Swaps in a nanobody against a NIPSNAP family protein

Target, a NIPSNAP family protein from Chloroflexota: MIYEMRTYETMPGKLQKLNDRFEHVTLGYFDKYNIRTVGFWTEDVGTNNRLVYLLEFDNLAQRDEAWAKFRADEDRIKAFDESEKDGPLVAKIYNTILKPTSYSQLK

Starting nanobody, numbered sequentially along the chain: EVQLVESGGGVVQPGRSLRLSCAASGFPIRYFSMHWVRQAPGKGLEWIGNIKMDGDTNYNPSLKSLVTISRDDSTNTLYLQMNSLRAEDTAIYYCARILPAARPFLRPRALHYWGKGTLVTVSS

Backbone model:
Amino acid sequence: MIYEMRTYETMPGKLQKLNDRFEHVTLGYFDKYNIRTVGFWTEDVGTNNRLVYLLEFDNLAQRDEAWAKFRADEDRIKAFDESEKDGPLVAKIYNTILKPTSYSQLK
Amino acid sequence: EVQLVESGGGVVQPGRSLRLSCAASGFPIRYFSMHWVRQAPGKGLEWIGNIKMDGDTNYNPSLKSLVTISRDDSTNTLYLQMNSLRAEDTAIYYCARILPAARPFLRPRALHYWGKGTLVTVSS
Repeated sequence: MIYEMRTYETMPGKLQKLNDRFEHVTLGYFDKYNIRTVGFWTEDVGTNNRLVYLLEFDNLAQRDEAWAKFRADEDRIKAFDESEKDGPLVAKIYNTILKPTSYSQLK
Repeated sequence: EVQLVESGGGVVQPGRSLRLSCAASGFPIRYFSMHWVRQAPGKGLEWIGNIKMDGDTNYNPSLKSLVTISRDDSTNTLYLQMNSLRAEDTAIYYCARILPAARPFLRPRALHYWGKGTLVTVSS
């Protein structure tokens, strides 16, 4: 398995809207395209505008196909556009593709 | 707050049909795969089927000819139509929203939101 850690830095005041979109919309499209989740976190100590989450994929080919389909889905694009009618939610996205160590509980 | 409330259960005679409802609140069901699962007395959970975001349905092969899953996005309601009911269909029927999770089979989180169930008793 490979893992992708994503950190969304939100626009000021938009973290709750981003969390709402994940819970009510985005996770449904993750299910549609077989994007498996490990967990979602905000920073209790850290910055006040970040959402951190971890995904699991079979391999890079599955990851690339899943994101390509997710990004191209017109129904999703419309739902995301609606969620951003009062301005964008996300200022920056940081991501890292991770390879598990032999002693990791997820491999 | 996410809630799923099943209804439409009761006592029915063998050979009859029954339609169960699952009223969802706190999220729009159109964005998620929604599932029906049942548990007969003294048995484990049995997956009946699902309806995906696109409207595509998948069914347990042993039940495929007997059940139909549909939804009404305007009322946020999931349905299970069951036909030609048999005594072995006596069970508590649950609707569920399953989250896409790594390693779901070892944790109840695979069926993250789960209704209280509705009892169907097939008896003469």

All structures and binding changes described here were predicted computationally, and none was confirmed by measurement.

1. R30→L + R97→E + R103→S was predicted to weaken affinity greatly, so the starting nanobody remained the baseline, the best design so far. Binder R30 in CDR1 had formed a salt bridge with target D75, and in CDR3, R103 had formed another with target E56 while R97 grazed target E23. The candidate could not be placed reliably, plausibly because three positive charges facing acidic residues were gone, one of them reversed.

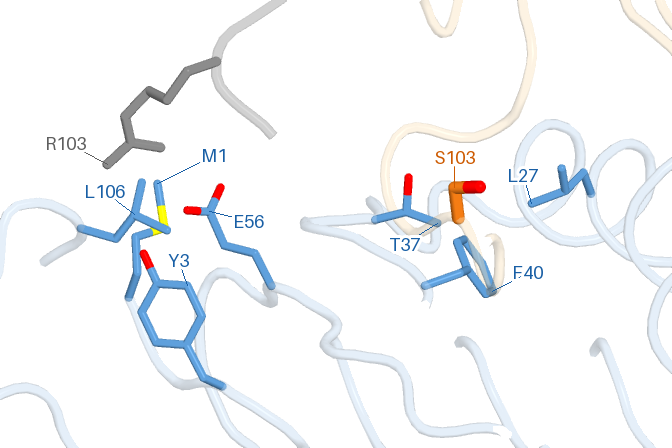
R103→S overlaid on the baseline pose near target T37, F40 and E56, with the old side chain gray, the new one orange and target residues blue. In every panel, a dashed line is a polar contact in that particular model; the text follows the consensus of the predictions, so the two can differ.

2. The computed verdict on R30→S + M53→P + P100→T was strongly detrimental. Binder M53 in CDR2 had rested against target G28, Y29 and K32, while binder P100 lay against target D31 and hydrogen-bonded through its backbone to target T37. No dependable pose emerged. Adding one proline and removing another may have reshaped both loops, on top of losing the charge of binder R30.

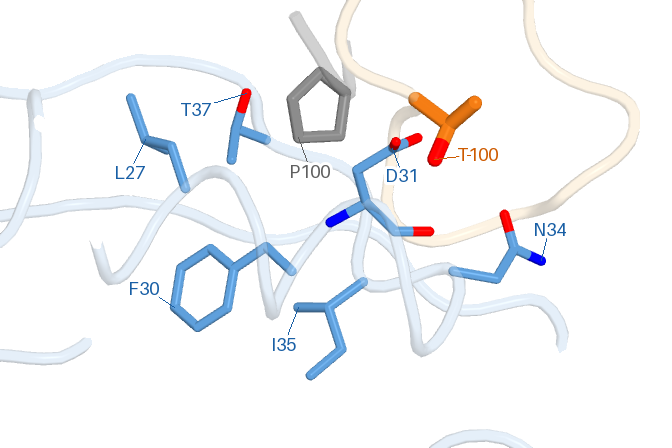
P100→T overlaid on the baseline pose near target D31, I35 and T37.

3. Against the baseline, D54→P + R97→Y lost on predicted affinity. Binder position 54 had no lasting contact before or after, and the tyrosine at 97 only brushed target E23, as the arginine had. The contacts did not explain the loss.

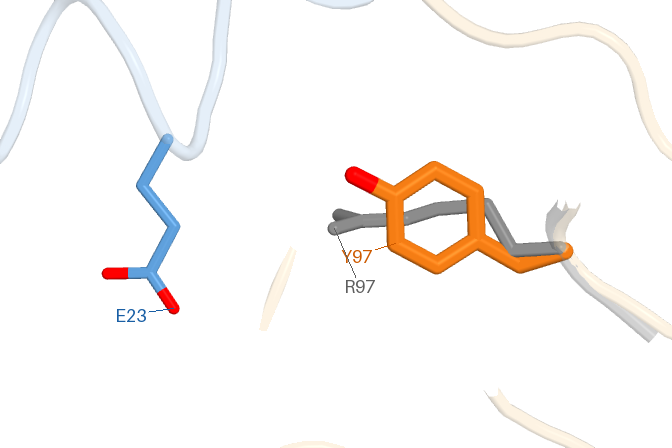
R97→Y beside target E23.

4. In terms of modelled binding, R30→K + A102→Y was a step backward. Lysine kept the charge but lost the salt bridge to target D75, suggesting that arginine's longer, forked side chain mattered. Binder Y102 retained the backbone hydrogen bond with target T37 and the packing against target E56, but traded target V38 for L106. Binder P28 also gained contact with target H24.

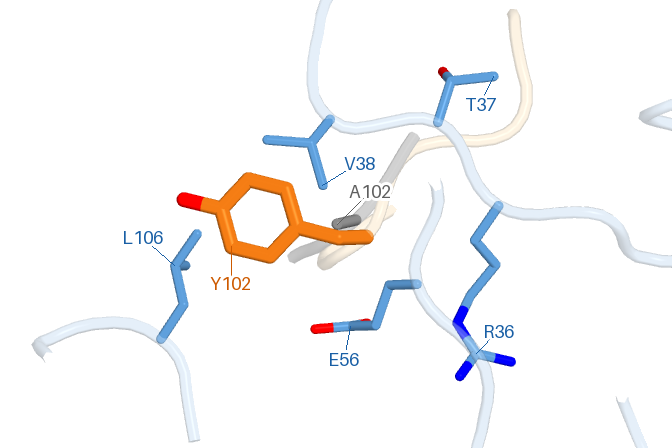
A102→Y among target T37, V38, E56 and L106.

5. R30→H + R103→I was expected to weaken affinity. The salt bridges to target D75 and E56 both disappeared: binder H30 found no stable partner, and binder I103 settled against target L106. That hydrophobic contact apparently could not replace two charge pairs.

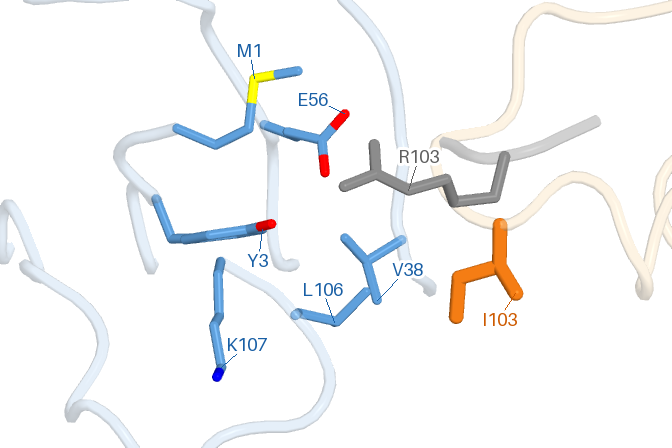
R103→I near target V38, E56 and L106.

6. R30→T + M53→I + A110→P was computed to be strongly detrimental, and its pose was uncertain. Threonine could not form a salt bridge with target D75, and branched isoleucine may have fitted the helix at target G28, Y29 and K32 less well than flexible methionine. Binder A110 had made no regular contact.

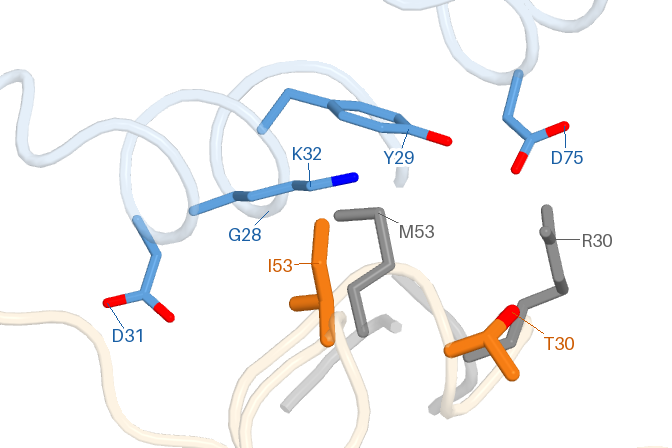
M53→I and R30→T near target G28, Y29, K32 and D75.

7. M53→Q + P100→Y + P104→D won on predicted affinity and became the baseline. Binder Q53 still lay against target Y29 and K32, and its amide added a hydrogen bond to the backbone of target G28. The backbone of binder Y100 bonded to target D31, where the proline had bonded to target T37, and binder position 104 stayed unengaged. Elsewhere, binder P28 met target H24, S33 lost its hydrogen bond to target D31, and A102 lost its bond to target T37 and its packing on target E56. The new bonds to the helix may have outweighed those losses, though no swap could be credited alone.

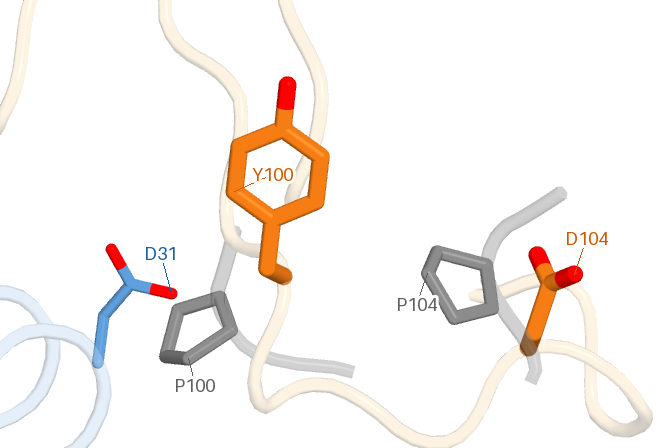
P100→Y and P104→D with target D31, the earlier binder overlaid on the candidate's pose.

8. For predicted binding, R30→K + D54→R was a step back. Binder R30 had only grazed target D75 in this baseline, and K30 held no contact, while R54 formed a salt bridge with that aspartate. Binder A102 and Y113 gained contacts with target E56 and E23, respectively. However, binder Q53 left target Y29 and Y100 lost its backbone bond to target D31, so the new bridge may have come at the expense of the fit along the helix.

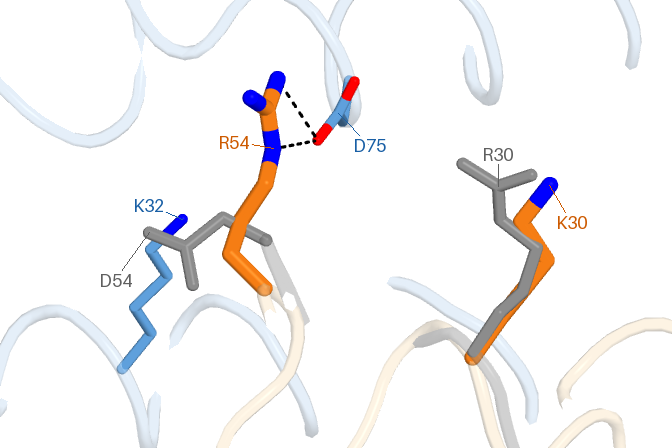
D54→R and R30→K near target K32 and D75.

9. S33→H + L99→P was predicted to weaken affinity sharply. Binder L99 had packed against target D31, which binder S33 touched lightly. With no trustworthy pose, the cause could only be inferred: histidine may have crowded this spot, while proline removed leucine's packing surface and constrained the CDR3 backbone.

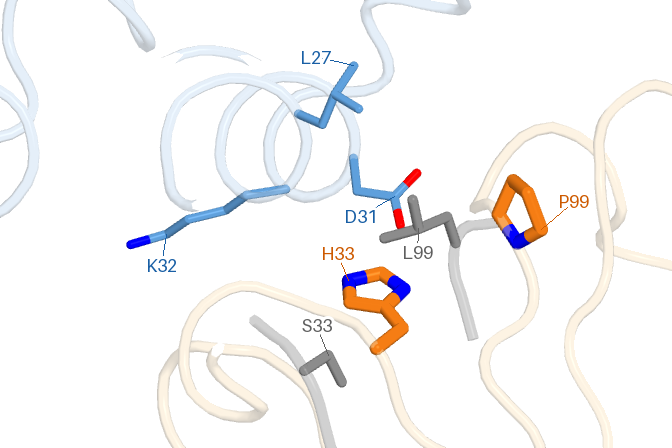
S33→H and L99→P near target L27, D31 and K32.

10. The modelled verdict on P28→Y + Y31→L + A101→F was severely detrimental. Binder P28 had contacted target H24, and Y31 had nestled against target V25, Y29 and A79. Binder A101 had packed against target D31 and R36, its backbone bonding to target D31 and T37. The candidate had no convincing pose, perhaps because it removed a ring that fitted and added one where space was tight.

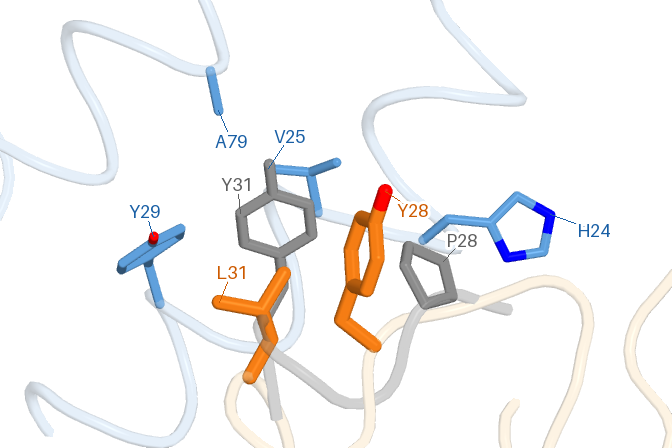
Y31→L and P28→Y near target H24, V25, Y29 and A79.

11. Against the baseline, P28→S + A102→H won on predicted affinity, and both swaps were carried forward. Binder S28 gave up the contact with target H24, and H102 skimmed target N34 where alanine had skimmed target T37. Binder Y113 gained a hydrogen bond to target E23, while Q53 lost its packing against target Y29. The new bond may have helped, but the swapped residues' own contacts did not explain the gain.

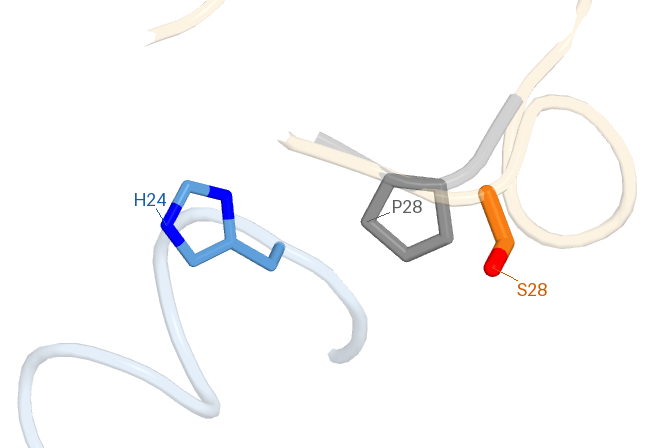
P28→S beside target H24.

12. In terms of computed binding, R30→S + D56→S was a large step backward. Binder R30 had only brushed target Y29, and neither D56 nor the two serines held a contact. Yet binder Y100 lost its packing against target F30 and D31 and its backbone bond to the latter, suggesting an indirect effect on how CDR3 sat.

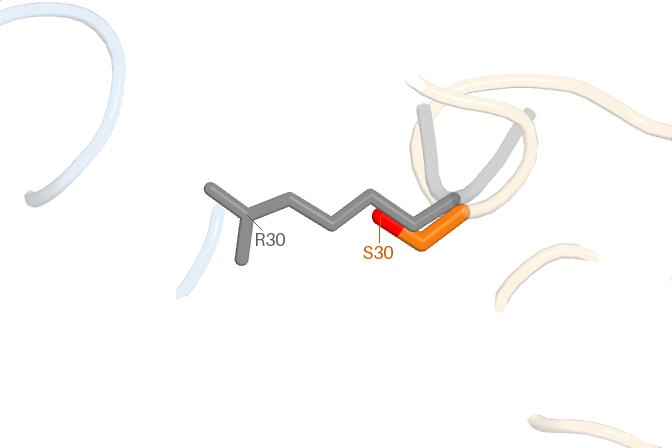
R30→S, with no target residue close enough to draw.

13. R30→S + F105→G was expected to weaken affinity greatly. Binder position 30 lost its light touch on target Y29, and position 105 had no persistent contact either way. Binder H102 gained target V38, but L99 came off target D31, and Y100 lost both target F30 and its backbone bond to target D31. As in candidate 12, which shared R30→S, the damage seemed to fall on CDR3.

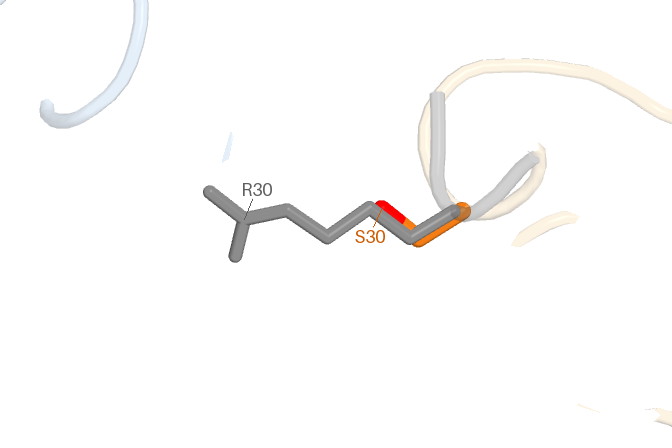
R30→S, with no target residue within drawing range.

14. Q53→K + H102→Q was computed to be highly detrimental and gave no reliable pose. Binder Q53 had bonded to the backbone of target G28 and lain against target K32, whereas H102 had scarcely reached target N34. Repulsion between the new lysine and target K32 was a plausible cause, though that swap was not tested alone.

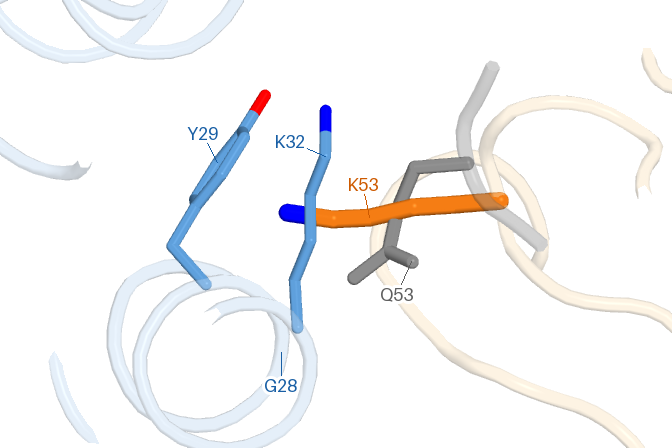
Q53→K near target G28, Y29 and K32.

15. Against the baseline, D56→S + R107→K + R109→T lost on predicted affinity. None of these binder positions engaged the target steadily before or after. Binder R103 gained a salt bridge with target E56, but Y100 lost its packing against target F30 and I35 and its bond to the latter's backbone. The tyrosine's contacts may have been worth more than the bridge.

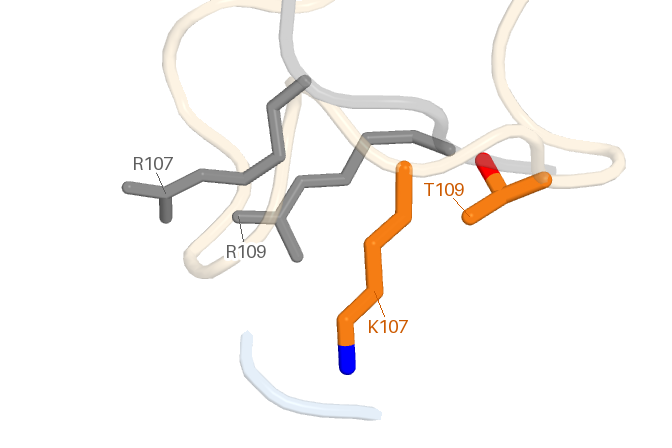
R109→T and R107→K, with no target residue near enough to show.

16. For modelled binding, F27→A + Y31→S was a major setback. Binder F27 had leaned on target H24, and Y31 on target V25, Y29 and A79. The candidate could not be positioned with confidence, probably because two small side chains could not cover the helical surface that the rings had covered.

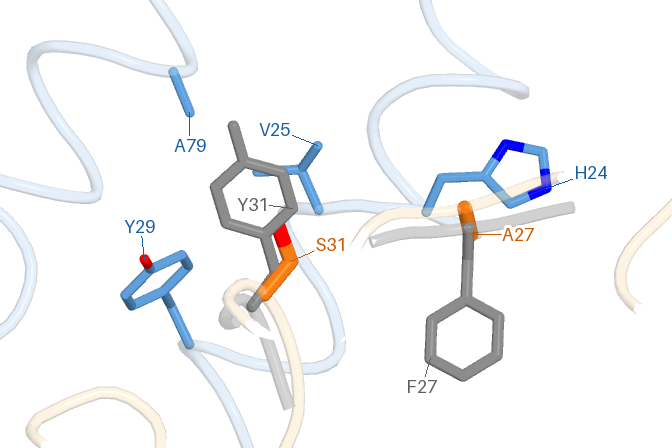
Y31→S and F27→A near target H24, V25, Y29 and A79.

17. D56→S + H102→I + L111→I was predicted to weaken affinity severely. Binder position 56 stayed unengaged, I102 packed against target V38 and L106 instead of grazing target N34, and I111 lost leucine's faint contacts with target L27 and T37. Binder L99 left target D31, and Y100 lost target F30 and its backbone bond to target D31. The new hydrophobic contact may have drawn CDR3 away from the helix.

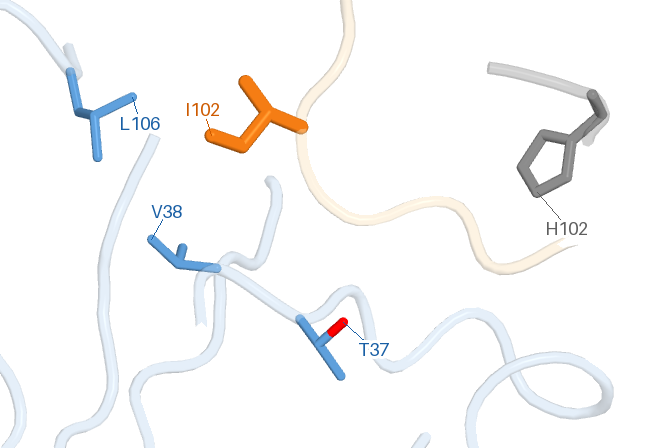
H102→I near target T37, V38 and L106, the earlier binder overlaid on the candidate's pose.

18. In terms of predicted binding, F105→G + A110→P + H112→N was an improvement, and the swaps were kept. None of these CDR3 positions had a stable target contact before or after, so contacts did not explain the gain. Flexible glycine and rigid proline may have altered the loop's preferred shape. Each had appeared in a losing candidate (13 and 6), a reminder that a group's outcome need not apply to every swap in it.

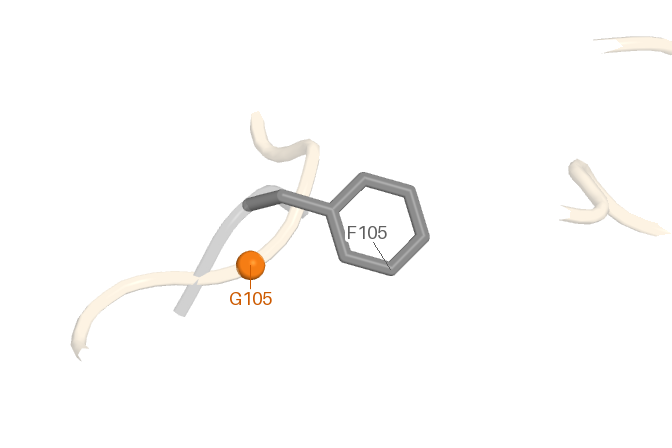
F105→G, with no target residue close enough to draw.

Candidate 18 was the best overall, with a confidently modelled interface and far better predicted binding than the start. It carried P28→S + M53→Q + P100→Y + A102→H + P104→D + F105→G + A110→P + H112→N.

Final nanobody: EVQLVESGGGVVQPGRSLRLSCAASGFSIRYFSMHWVRQAPGKGLEWIGNIKQDGDTNYNPSLKSLVTISRDDSTNTLYLQMNSLRAEDTAIYYCARILYAHRDGLRPRPLNYWGKGTLVTVSS

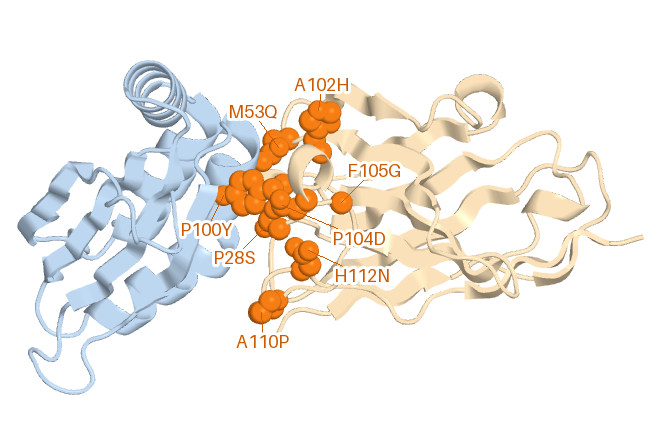
The whole final complex, with the target pale blue, the binder pale orange and side chains that differ from the start as orange spheres.

The predictions favored a binder that covered the target helix from E23 to K32 with aromatic and aliphatic side chains. In CDR1, that meant rings: F27 against target H24, Y31 against target V25, Y29 and A79, and F32 against target H24, V25, L27 and G28. In CDR3, L99 and L111 covered target L27, while Y100 packed against target F30, D31, I35 and R36 and hydrogen-bonded to target D31 and I35.

Around this core, they favored polar partners: a neutral amide at binder 53 for the backbone of target G28, binder R97 and Y113 for target E23, and arginine at binder 30 for target D75. Every candidate that replaced that arginine lost, although it was never swapped alone and its salt bridge was absent from some baselines.

They disfavored candidates that stripped the CDR1 rings, put proline at binder 53, 54 or 99, or set a lysine beside target K32. New salt bridges or hydrophobic contacts at the edge of the site did not improve predicted binding when binder Y100 lost part of its hold on target F30, D31 or I35.